# A nanobody against a DUF4397 protein, replacement by replacement

We start with a nanobody that rests all three of its CDR loops against strands and loops of its target, a DUF4397 domain-containing protein from Bacteroidales. Every structure and outcome here comes from a prediction model, not from measurement, and real binding may differ.

The target: MRTFLKIGLCLLLAAGFFACEKDETPTTGRVKVSCKSSDGLKSFIIYTDVEPPKNIIYTKENPQDNFSVDFNPGNYIYTFVKSSGTSSGLEMFQIRAGRTTKISYNNGSPTIDY

The starting nanobody: QVQLQESGGGLVQAGGSLRLSCAASGSTLSDNLMTWYRQAPGKQREWVATMFPGGRIRYASSVEGRFTLSRDNAKNTVYLQMNSLKPEDTAVYYCNLNTLTGEYWGQGTQVTVSS

Structure prediction before any mutation:
């Protein structure tokens, strides 16, 4: 292990056993979603934020409690759908590498905390 | 097996109206992304409008204000009301259903707008 790296990191190796410590930059981000069984939700859906609208990338069926999911960094749209068939609307959000985005249903007035 | 069937195409004079239908079997339209596309001969397929789960809608700028999506959940059918039609709206119109597990297309319906 003689070769080393870059990003201002890191440790010089002693011969052979200390790989140049890999830059541990996170490659995904997390979305934590807060909701309750009393919210009457049929689904929570994530789409890529592209035009034309094209890809459902995640569906949580019948969410009854808090959950989380990890995705590549980028811009997305989420929707909560109620059992009645109505929705919270189309809300843009970001997923950031190594960060957690918090989305709360908040009794039908969804909020985002970065 | 998901199947989509468009209907309602035809010949209409400029300024006229048509209503297209897309009926689905084997999947629920309201749970998925339902999109209308159109393709004129020799041109690339063009996005027209999308209905999201929960009923929110996006329109392409070329049709906004003239076209309206709606749906009838009991019939598992989406409608495209096309008003103030122009010769440039002449195309085969396709409905598309995009789900978490797959993408499905109808066979298309011809719309022809004469001047």
């Amino acid at each position: 292990m003689r070769t080393f790296l870059k990003i201002g990191l890191c440790l010089l190796l002693a011969a052979g056993f200390f790989a140049c410590e890999k830059d541990e930059t996170p490659t995904t981000g997390r979305v934590k979603v807060s909701c309750k069984s009393s919210d009457g939700l049929k689904s929570f859906i994530i789409y890529t934020d592209v035009e034309p609208p094209k890809n459902i990338i995640y569906t949580k069926e019948n969410p009854q409690d808090n959950f989380s999911v990890d995705f590549n960094p980028g811009n997305y749209i989420y929707t909560f759908v109620k059992s009645s068939g109505t929705s919270s609307g189309l809300e843009m959000f970001q997923i950031r590498a190594g960060r957690t985005t918090k989305i709360s249903y908040n009794n039908g007035s969804p909020t985002i905390d970065y | 097996q998901v199947q989509l069937q468009e209907s309602g195409g035809g010949l209409v004079q400029a300024g006229g109206s048509l209503r297209l239908s897309c009926a689905a079997s084997g999947s629920t339209l309201s749970d998925n992304l339902m999109t209308w596309y159109r393709q004129a001969p020799g041109k690339q397929r063009e996005w027209v409008a999308t209905m999201f789960p929960g009923g929110r809608i996006r329109y392409a700028s070329s049709v906004e204000g003239r076209f309206t999506l709606s749906r009838d959940n009991a019939k598992n059918t989406v409608y495209l009301q096309m008003n103030s039609l122009k010769p440039e709206d002449t195309a085969v119109y396709y409905c598309n259903l995009n789900t978490l597990t797959g993408e499905y297309w109808g066979q298309g319906t011809q719309v022809t707008v004469s001047s």

Numbering runs sequentially along each chain, without an antibody scheme. In CDR1, Asp31 forms a salt bridge with target Lys42, and Leu33 lies against target Tyr47 and the stretch from Lys54 to Ile56. CDR2 spreads across target Ile45, Tyr47, Pro53 and the loop from Ser87 to Leu90, while framework Trp47 meets target Glu51 to Pro53. From CDR3, Asn98 hydrogen-bonds to the backbone of target Lys54, and Leu100 covers target Ile56 and Ile57.

Each variant is built on the best design so far, which we call the baseline, and is compared with it.

## Arg58Ser

Arg58Ser ranks worse than the baseline. The CDR2 arginine leans on target Pro53, and with serine the nanobody cannot be placed reliably. A side chain this short may simply fail to reach.

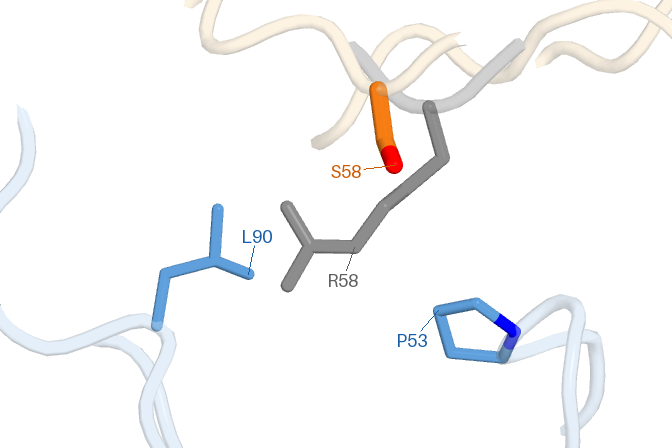
Arg58Ser near target Pro53 and Leu90, with the old side chain gray, the new one orange and target residues blue. Throughout, dashed lines are the polar contacts of just the one model drawn; the text goes by what most predictions agree on, which may be fewer bonds.

## Phe52Ile/Thr99Ser

Phe52Ile/Thr99Ser scores below the baseline. In CDR2, Phe52 sits among target Tyr47, Pro53 and Leu90, while Thr99 in CDR3 only grazes target Ile56. The variant's pose is uncertain, and we cannot separate the two replacements.

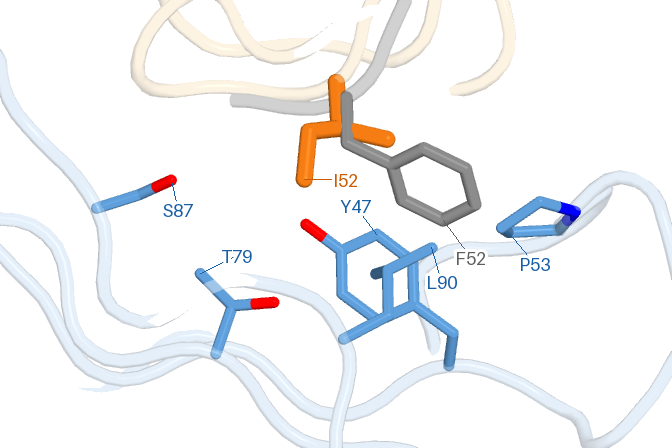
Phe52Ile with target Tyr47, Pro53 and Leu90.

## Arg58Ile

Arg58Ile is predicted to be strongly deleterious. No trustworthy pose shows whether isoleucine keeps the arginine's contact with target Pro53. Since serine also loses, position 58 may need arginine's length, its charge or both.

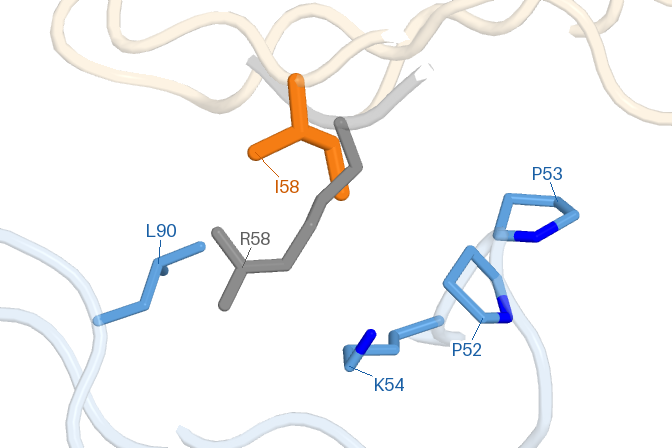
Arg58Ile beside target Pro52, Pro53 and Lys54.

## Asp31Tyr

With Asp31Tyr, the design ranks far worse. Tyrosine cannot form the aspartate's salt bridge to target Lys42, and the nanobody's placement becomes unclear. The lost charge is a likely cause, though the ring's bulk could also matter.

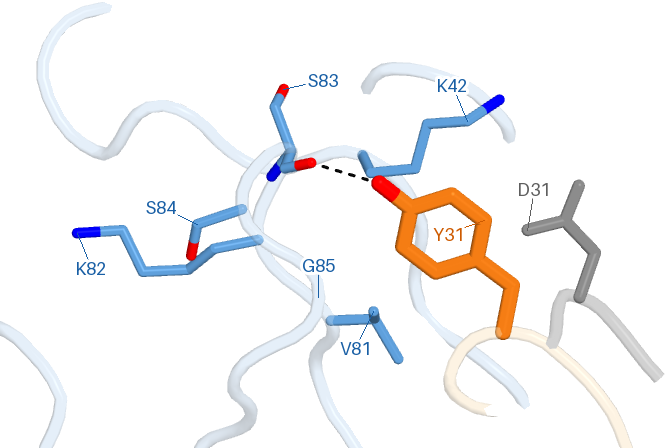
Asp31Tyr with target Lys42 and the stretch from Val81 to Gly85.

## Thr99Val

Thr99Val scores far below the baseline. Threonine only brushes target Ile56, and the variant has no dependable pose, so contacts do not explain the drop. Valine has nearly the same shape but lacks the hydroxyl, which hints that polarity matters to this part of CDR3.

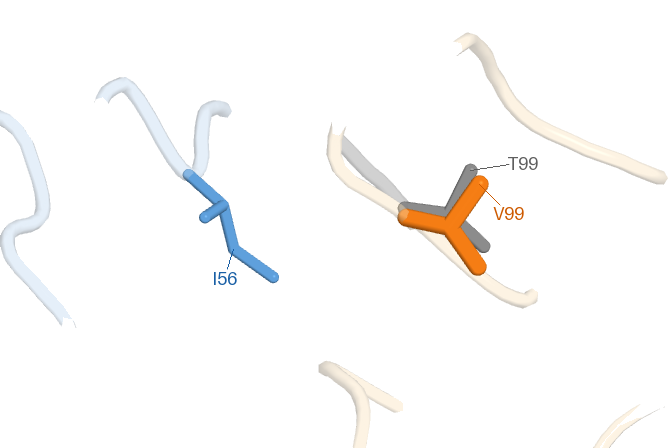
Thr99Val near target Ile56.

## Phe52His/Leu100Ile

Phe52His/Leu100Ile is predicted to bind far worse. Histidine brings a more polar ring to the site between target Tyr47, Pro53 and Leu90, and isoleucine reshapes the side chain that covers target Ile56 and Ile57. Either could disturb the fit, but the modelled complex is too uncertain to tell.

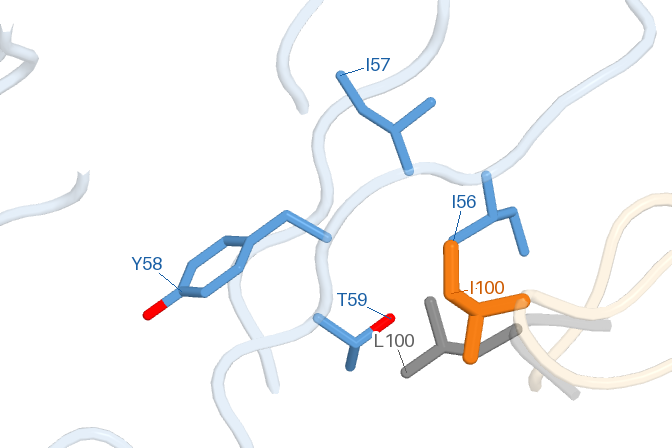
Leu100Ile near target Ile56 to Thr59, with the variant laid onto the baseline's pose.

## Leu33Ile/Arg56Ile

Leu33Ile/Arg56Ile ranks far better and becomes the baseline. Binder Ile33 keeps the leucine's target partners, Tyr47, Lys54, Asn55 and Ile56. In CDR2, the new Ile56 lies against target Gly89 and Leu90, as arginine does, and adds Ser87. Elsewhere, binder Trp47 lets go of target Glu51 and Pro53, and binder Thr50 also leaves that proline.

Isoleucine is less flexible than either residue it replaces, so it may settle onto these surfaces at less cost. The credit belongs to the pair, and we carry both forward.

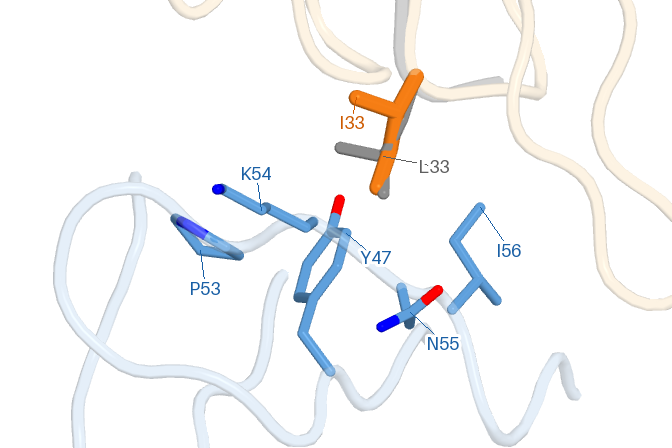
Leu33Ile with target Tyr47 and the stretch from Pro53 to Ile56.

## Glu103Asp

Glu103Asp is predicted to be beneficial, and it joins the baseline. The CDR3 glutamate has no steady partner on the target, and the aspartate just skims target Asn55. The clearer changes are nearby: binder Asn98 gains a hydrogen bond to the backbone of target Ile56, and binder Leu100 now reaches target Tyr58. The shorter side chain may act indirectly, by helping CDR3 seat itself.

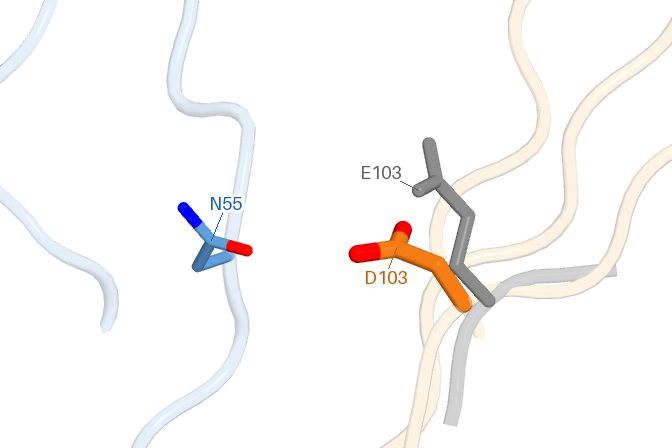
Glu103Asp near target Asn55.

## Ile56Phe

Ile56Phe on the binder scores below the baseline. The ring keeps target Ser87 and Gly89 but exchanges Leu90 for Ser88. Trading a hydrophobic partner for a small polar one is plausibly a poor bargain for a nonpolar side chain.

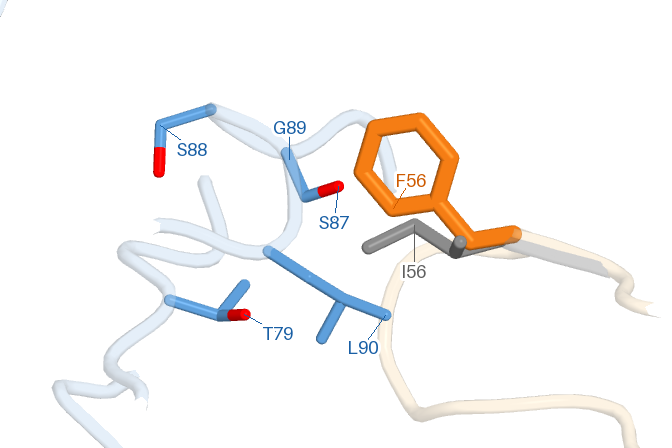
Ile56Phe against the target loop from Ser87 to Leu90.

## Asn98Leu/Leu100Ala

Asn98Leu/Leu100Ala ranks far worse. In the baseline, binder Asn98 hydrogen-bonds to target Asn55 and to the backbone of Lys54 and Ile56, while binder Leu100 spans target Ile56 to Tyr58. A leucine side chain cannot make those bonds, and alanine offers little surface. No reliable pose emerges, and both losses may contribute.

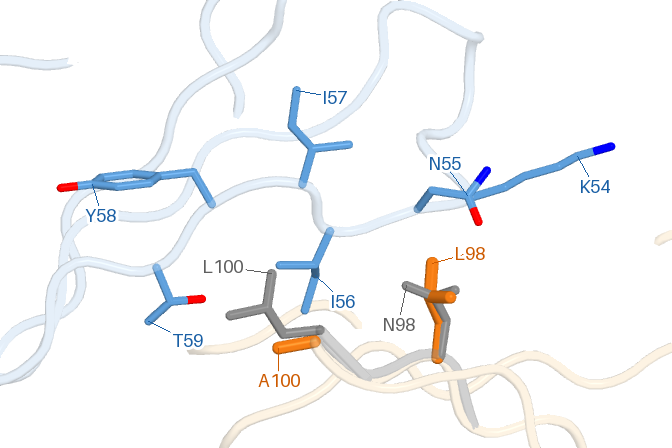
Asn98Leu/Leu100Ala along target Lys54 to Thr59, with the variant laid onto the baseline's pose.

## Asp31Arg/Leu100Phe

The prediction for Asp31Arg/Leu100Phe is strongly deleterious. Arginine reverses the charge that pairs with target Lys42, and phenylalanine puts a rigid ring where leucine fits against target Ile56 to Tyr58. Repulsion and crowding are reasonable guesses, but the variant's placement is too doubtful to confirm either.

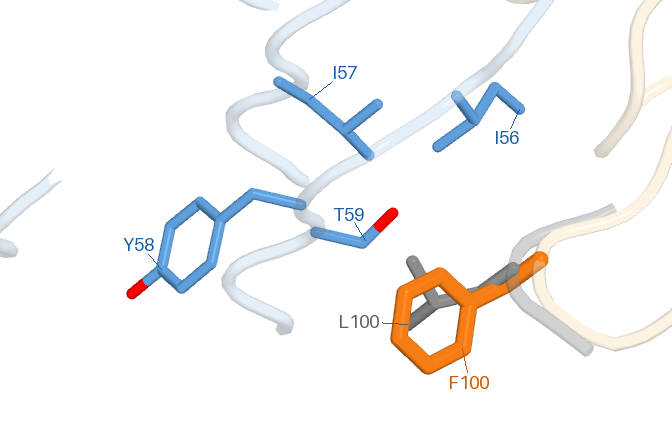
Leu100Phe with target Ile56, Ile57, Tyr58 and Thr59.

## Asn32Asp

Asn32Asp ranks worse. Old and new side chains alike make only glancing contact with target Ile56. Their CDR1 neighbours gain contacts: Ser30 hydrogen-bonds to target Lys42, and Asp31 bonds to target Ser43 and touches Ile45. Binder Phe52, however, loses target Tyr47. The cause of the drop is unclear, but we see that extra hydrogen bonds need not improve a design.

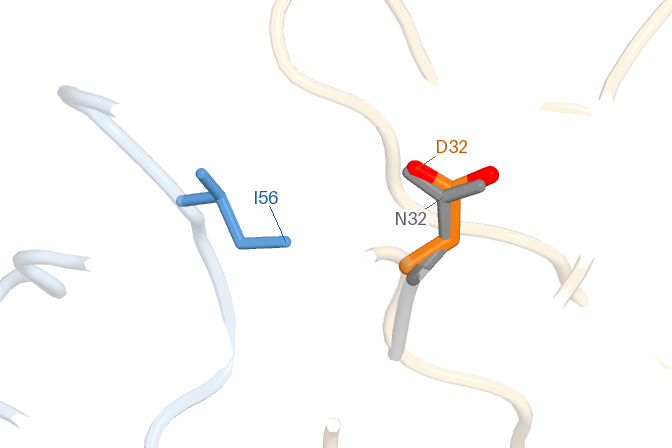
Asn32Asp near target Ile56.

## Gly54His

Gly54His is predicted to bind far worse. The CDR2 glycine sits lightly against target Val81 and Gly85 to Ser87. Histidine presses on target Lys42, Val81 and Gly85 and hydrogen-bonds to the lysine, while over in CDR3, Leu100 loses target Tyr58. Making room for a side chain here may shift the nanobody as a whole.

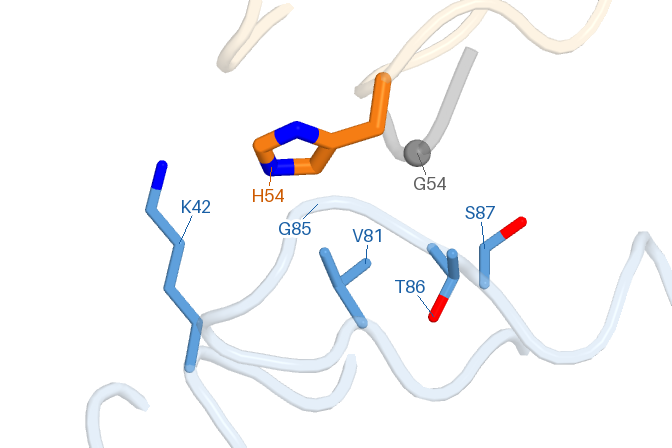
Gly54His among target Lys42, Val81 and Gly85 to Ser87.

## Thr99Asp

Thr99Asp is predicted to be neutral, so the baseline keeps threonine. Aspartate likewise only grazes target Ile56, although binder Asn98 loses its bond to the backbone of target Lys54. Set beside the valine result on an earlier baseline, this suggests that polarity counts for more than shape at position 99.

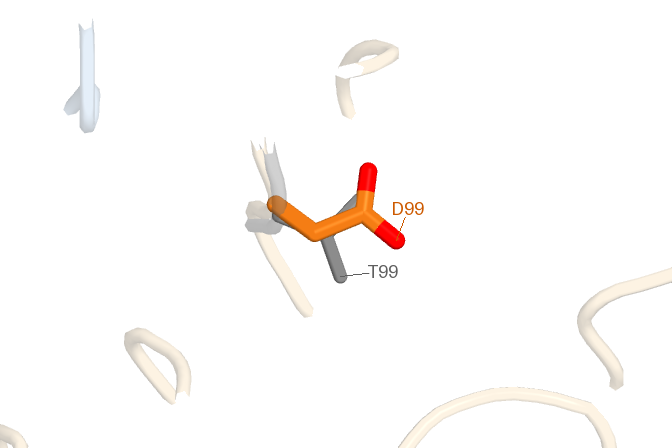
Thr99Asp, with no target residue close enough to be drawn.

## Asn98Phe

Asn98Phe scores far below the baseline. The ring still lies along target Lys54, Asn55 and Ile56, but the asparagine's hydrogen bonds are gone, and binder Leu100 loses target Tyr58. Covering polar backbone groups without offering them a partner is usually costly, and that probably applies here.

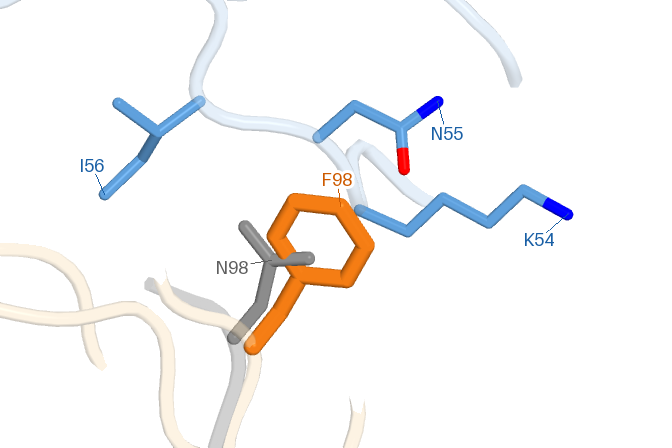
Asn98Phe against target Lys54, Asn55 and Ile56.

## Phe52Leu

Phe52Leu scores above the baseline and is carried forward. Leucine keeps target Pro53 and Leu90 and gives up Tyr47. Around it, binder Ile33 reaches target Pro53, binder Thr50 meets target Pro52, and binder Gly54 forms a backbone-to-backbone hydrogen bond with target Ser87.

A smaller hydrophobic side chain may let its neighbours draw closer. Isoleucine and histidine appear here only alongside other replacements, so their losses do not show that phenylalanine is needed.

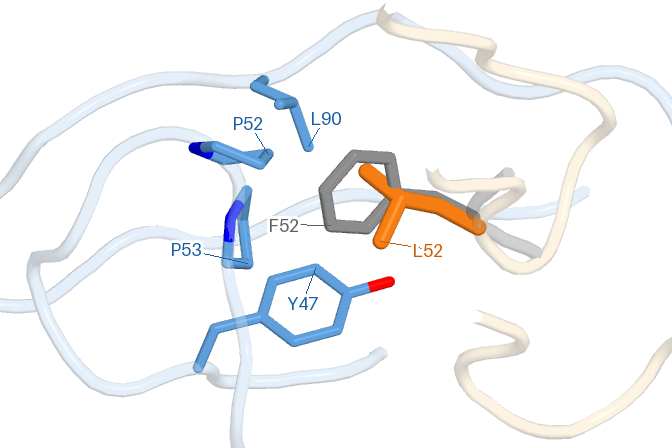
Phe52Leu with target Tyr47, Pro52, Pro53 and Leu90.

## Ile33Val/Arg58Ser

With Ile33Val/Arg58Ser, the design ranks far worse. Valine retains target Tyr47, Lys54 and Ile56 but loses Pro53 and Asn55. Serine still touches target Pro52 but lacks the salt bridge that arginine now makes with target Glu51. Binder Trp47 picks up target Lys54, while binder Asn98 loses its bond to that residue's backbone and binder Thr50 leaves target Pro52. Both shortenings may hurt, and Arg58Ser alone is already unfavorable in the starting design.

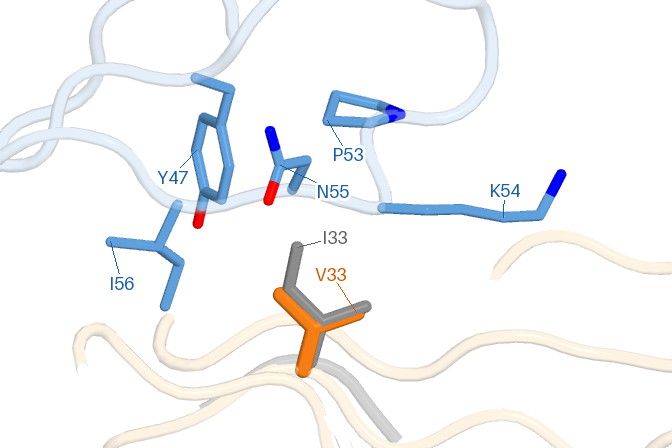
Ile33Val with target Tyr47 and the stretch from Pro53 to Ile56.

## Asn98Leu

On its own, Asn98Leu is predicted to be strongly deleterious. Leucine stays against target Lys54 and Asn55 without the asparagine's hydrogen bonds. Losses spread across the CDRs: Ile33 leaves target Pro53, Gly54 loses its bond to target Ser87, and Leu100 slips off target Ile57. Because leucine is close to asparagine in size, the missing amide is the likely reason.

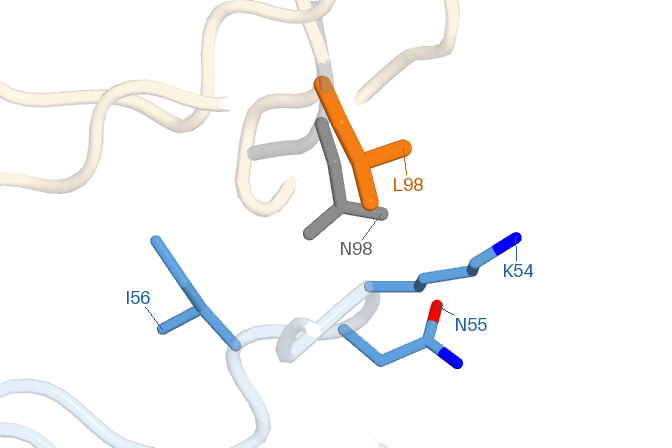
Asn98Leu beside target Lys54, Asn55 and Ile56.

## Ile56Arg/Leu100Ser

Ile56Arg/Leu100Ser scores far below the baseline. Arginine returns in place of the isoleucine that meets target Ser87, Gly89 and Leu90, and serine replaces the leucine over target Ile56 to Tyr58. The nanobody has no well-defined pose, possibly because both patches lose a hydrophobic partner at once.

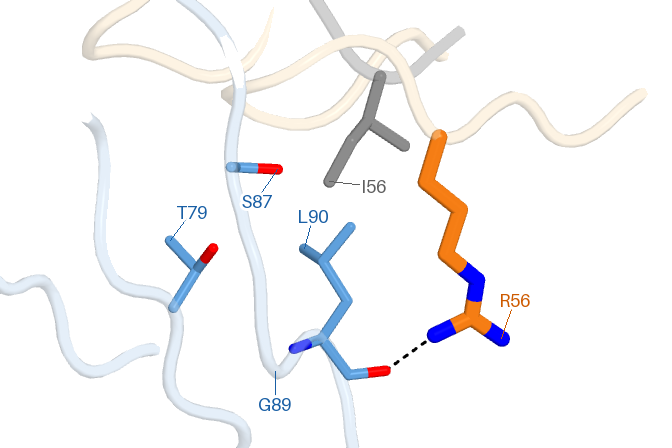
Ile56Arg near target Thr79, Ser87, Gly89 and Leu90.

## Leu33Ile/Phe52Leu/Arg56Ile/Glu103Asp

The best design overall carries Leu33Ile/Phe52Leu/Arg56Ile/Glu103Asp. It ranks far better than the starting nanobody, and its interface is predicted with confidence.

Its sequence: QVQLQESGGGLVQAGGSLRLSCAASGSTLSDNIMTWYRQAPGKQREWVATMLPGGIIRYASSVEGRFTLSRDNAKNTVYLQMNSLKPEDTAVYYCNLNTLTGDYWGQGTQVTVSS

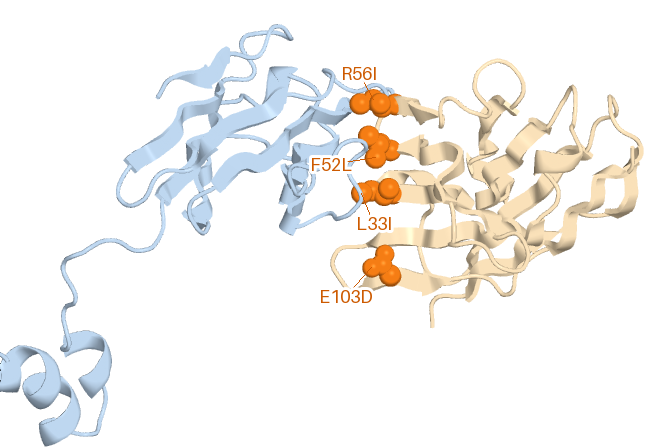
The whole complex, with the target pale blue, the binder pale orange and the side chains that differ from the start as orange spheres.

So what does this target want from a binder? Along its Lys54 to Ile56 stretch, the predictions favor a hydrogen-bonding partner, binder Asn98, over a hydrophobic substitute. They also favor complementary charges, with binder Asp31 facing target Lys42 and binder Arg58 reaching target Glu51.

For packing, they favor medium-sized aliphatic side chains on the binder: Ile33 against target Tyr47 and Pro53 to Ile56, Leu52 between target Pro53 and Leu90, Ile56 on the target's Ser87 to Leu90 loop, and Leu100 over target Ile56 to Tyr58. The evidence at binder positions 33 and 100 comes only from paired replacements, so it is less firm. At the edge of the interface, aspartate is preferred to glutamate at binder position 103.

The predictions argue against giving up the binder's charges at 31 and 58 or its amide at 98. They also disfavor aspartate at 32, a bulky residue in place of Gly54, phenylalanine at 56 and a nonpolar residue such as valine at 99.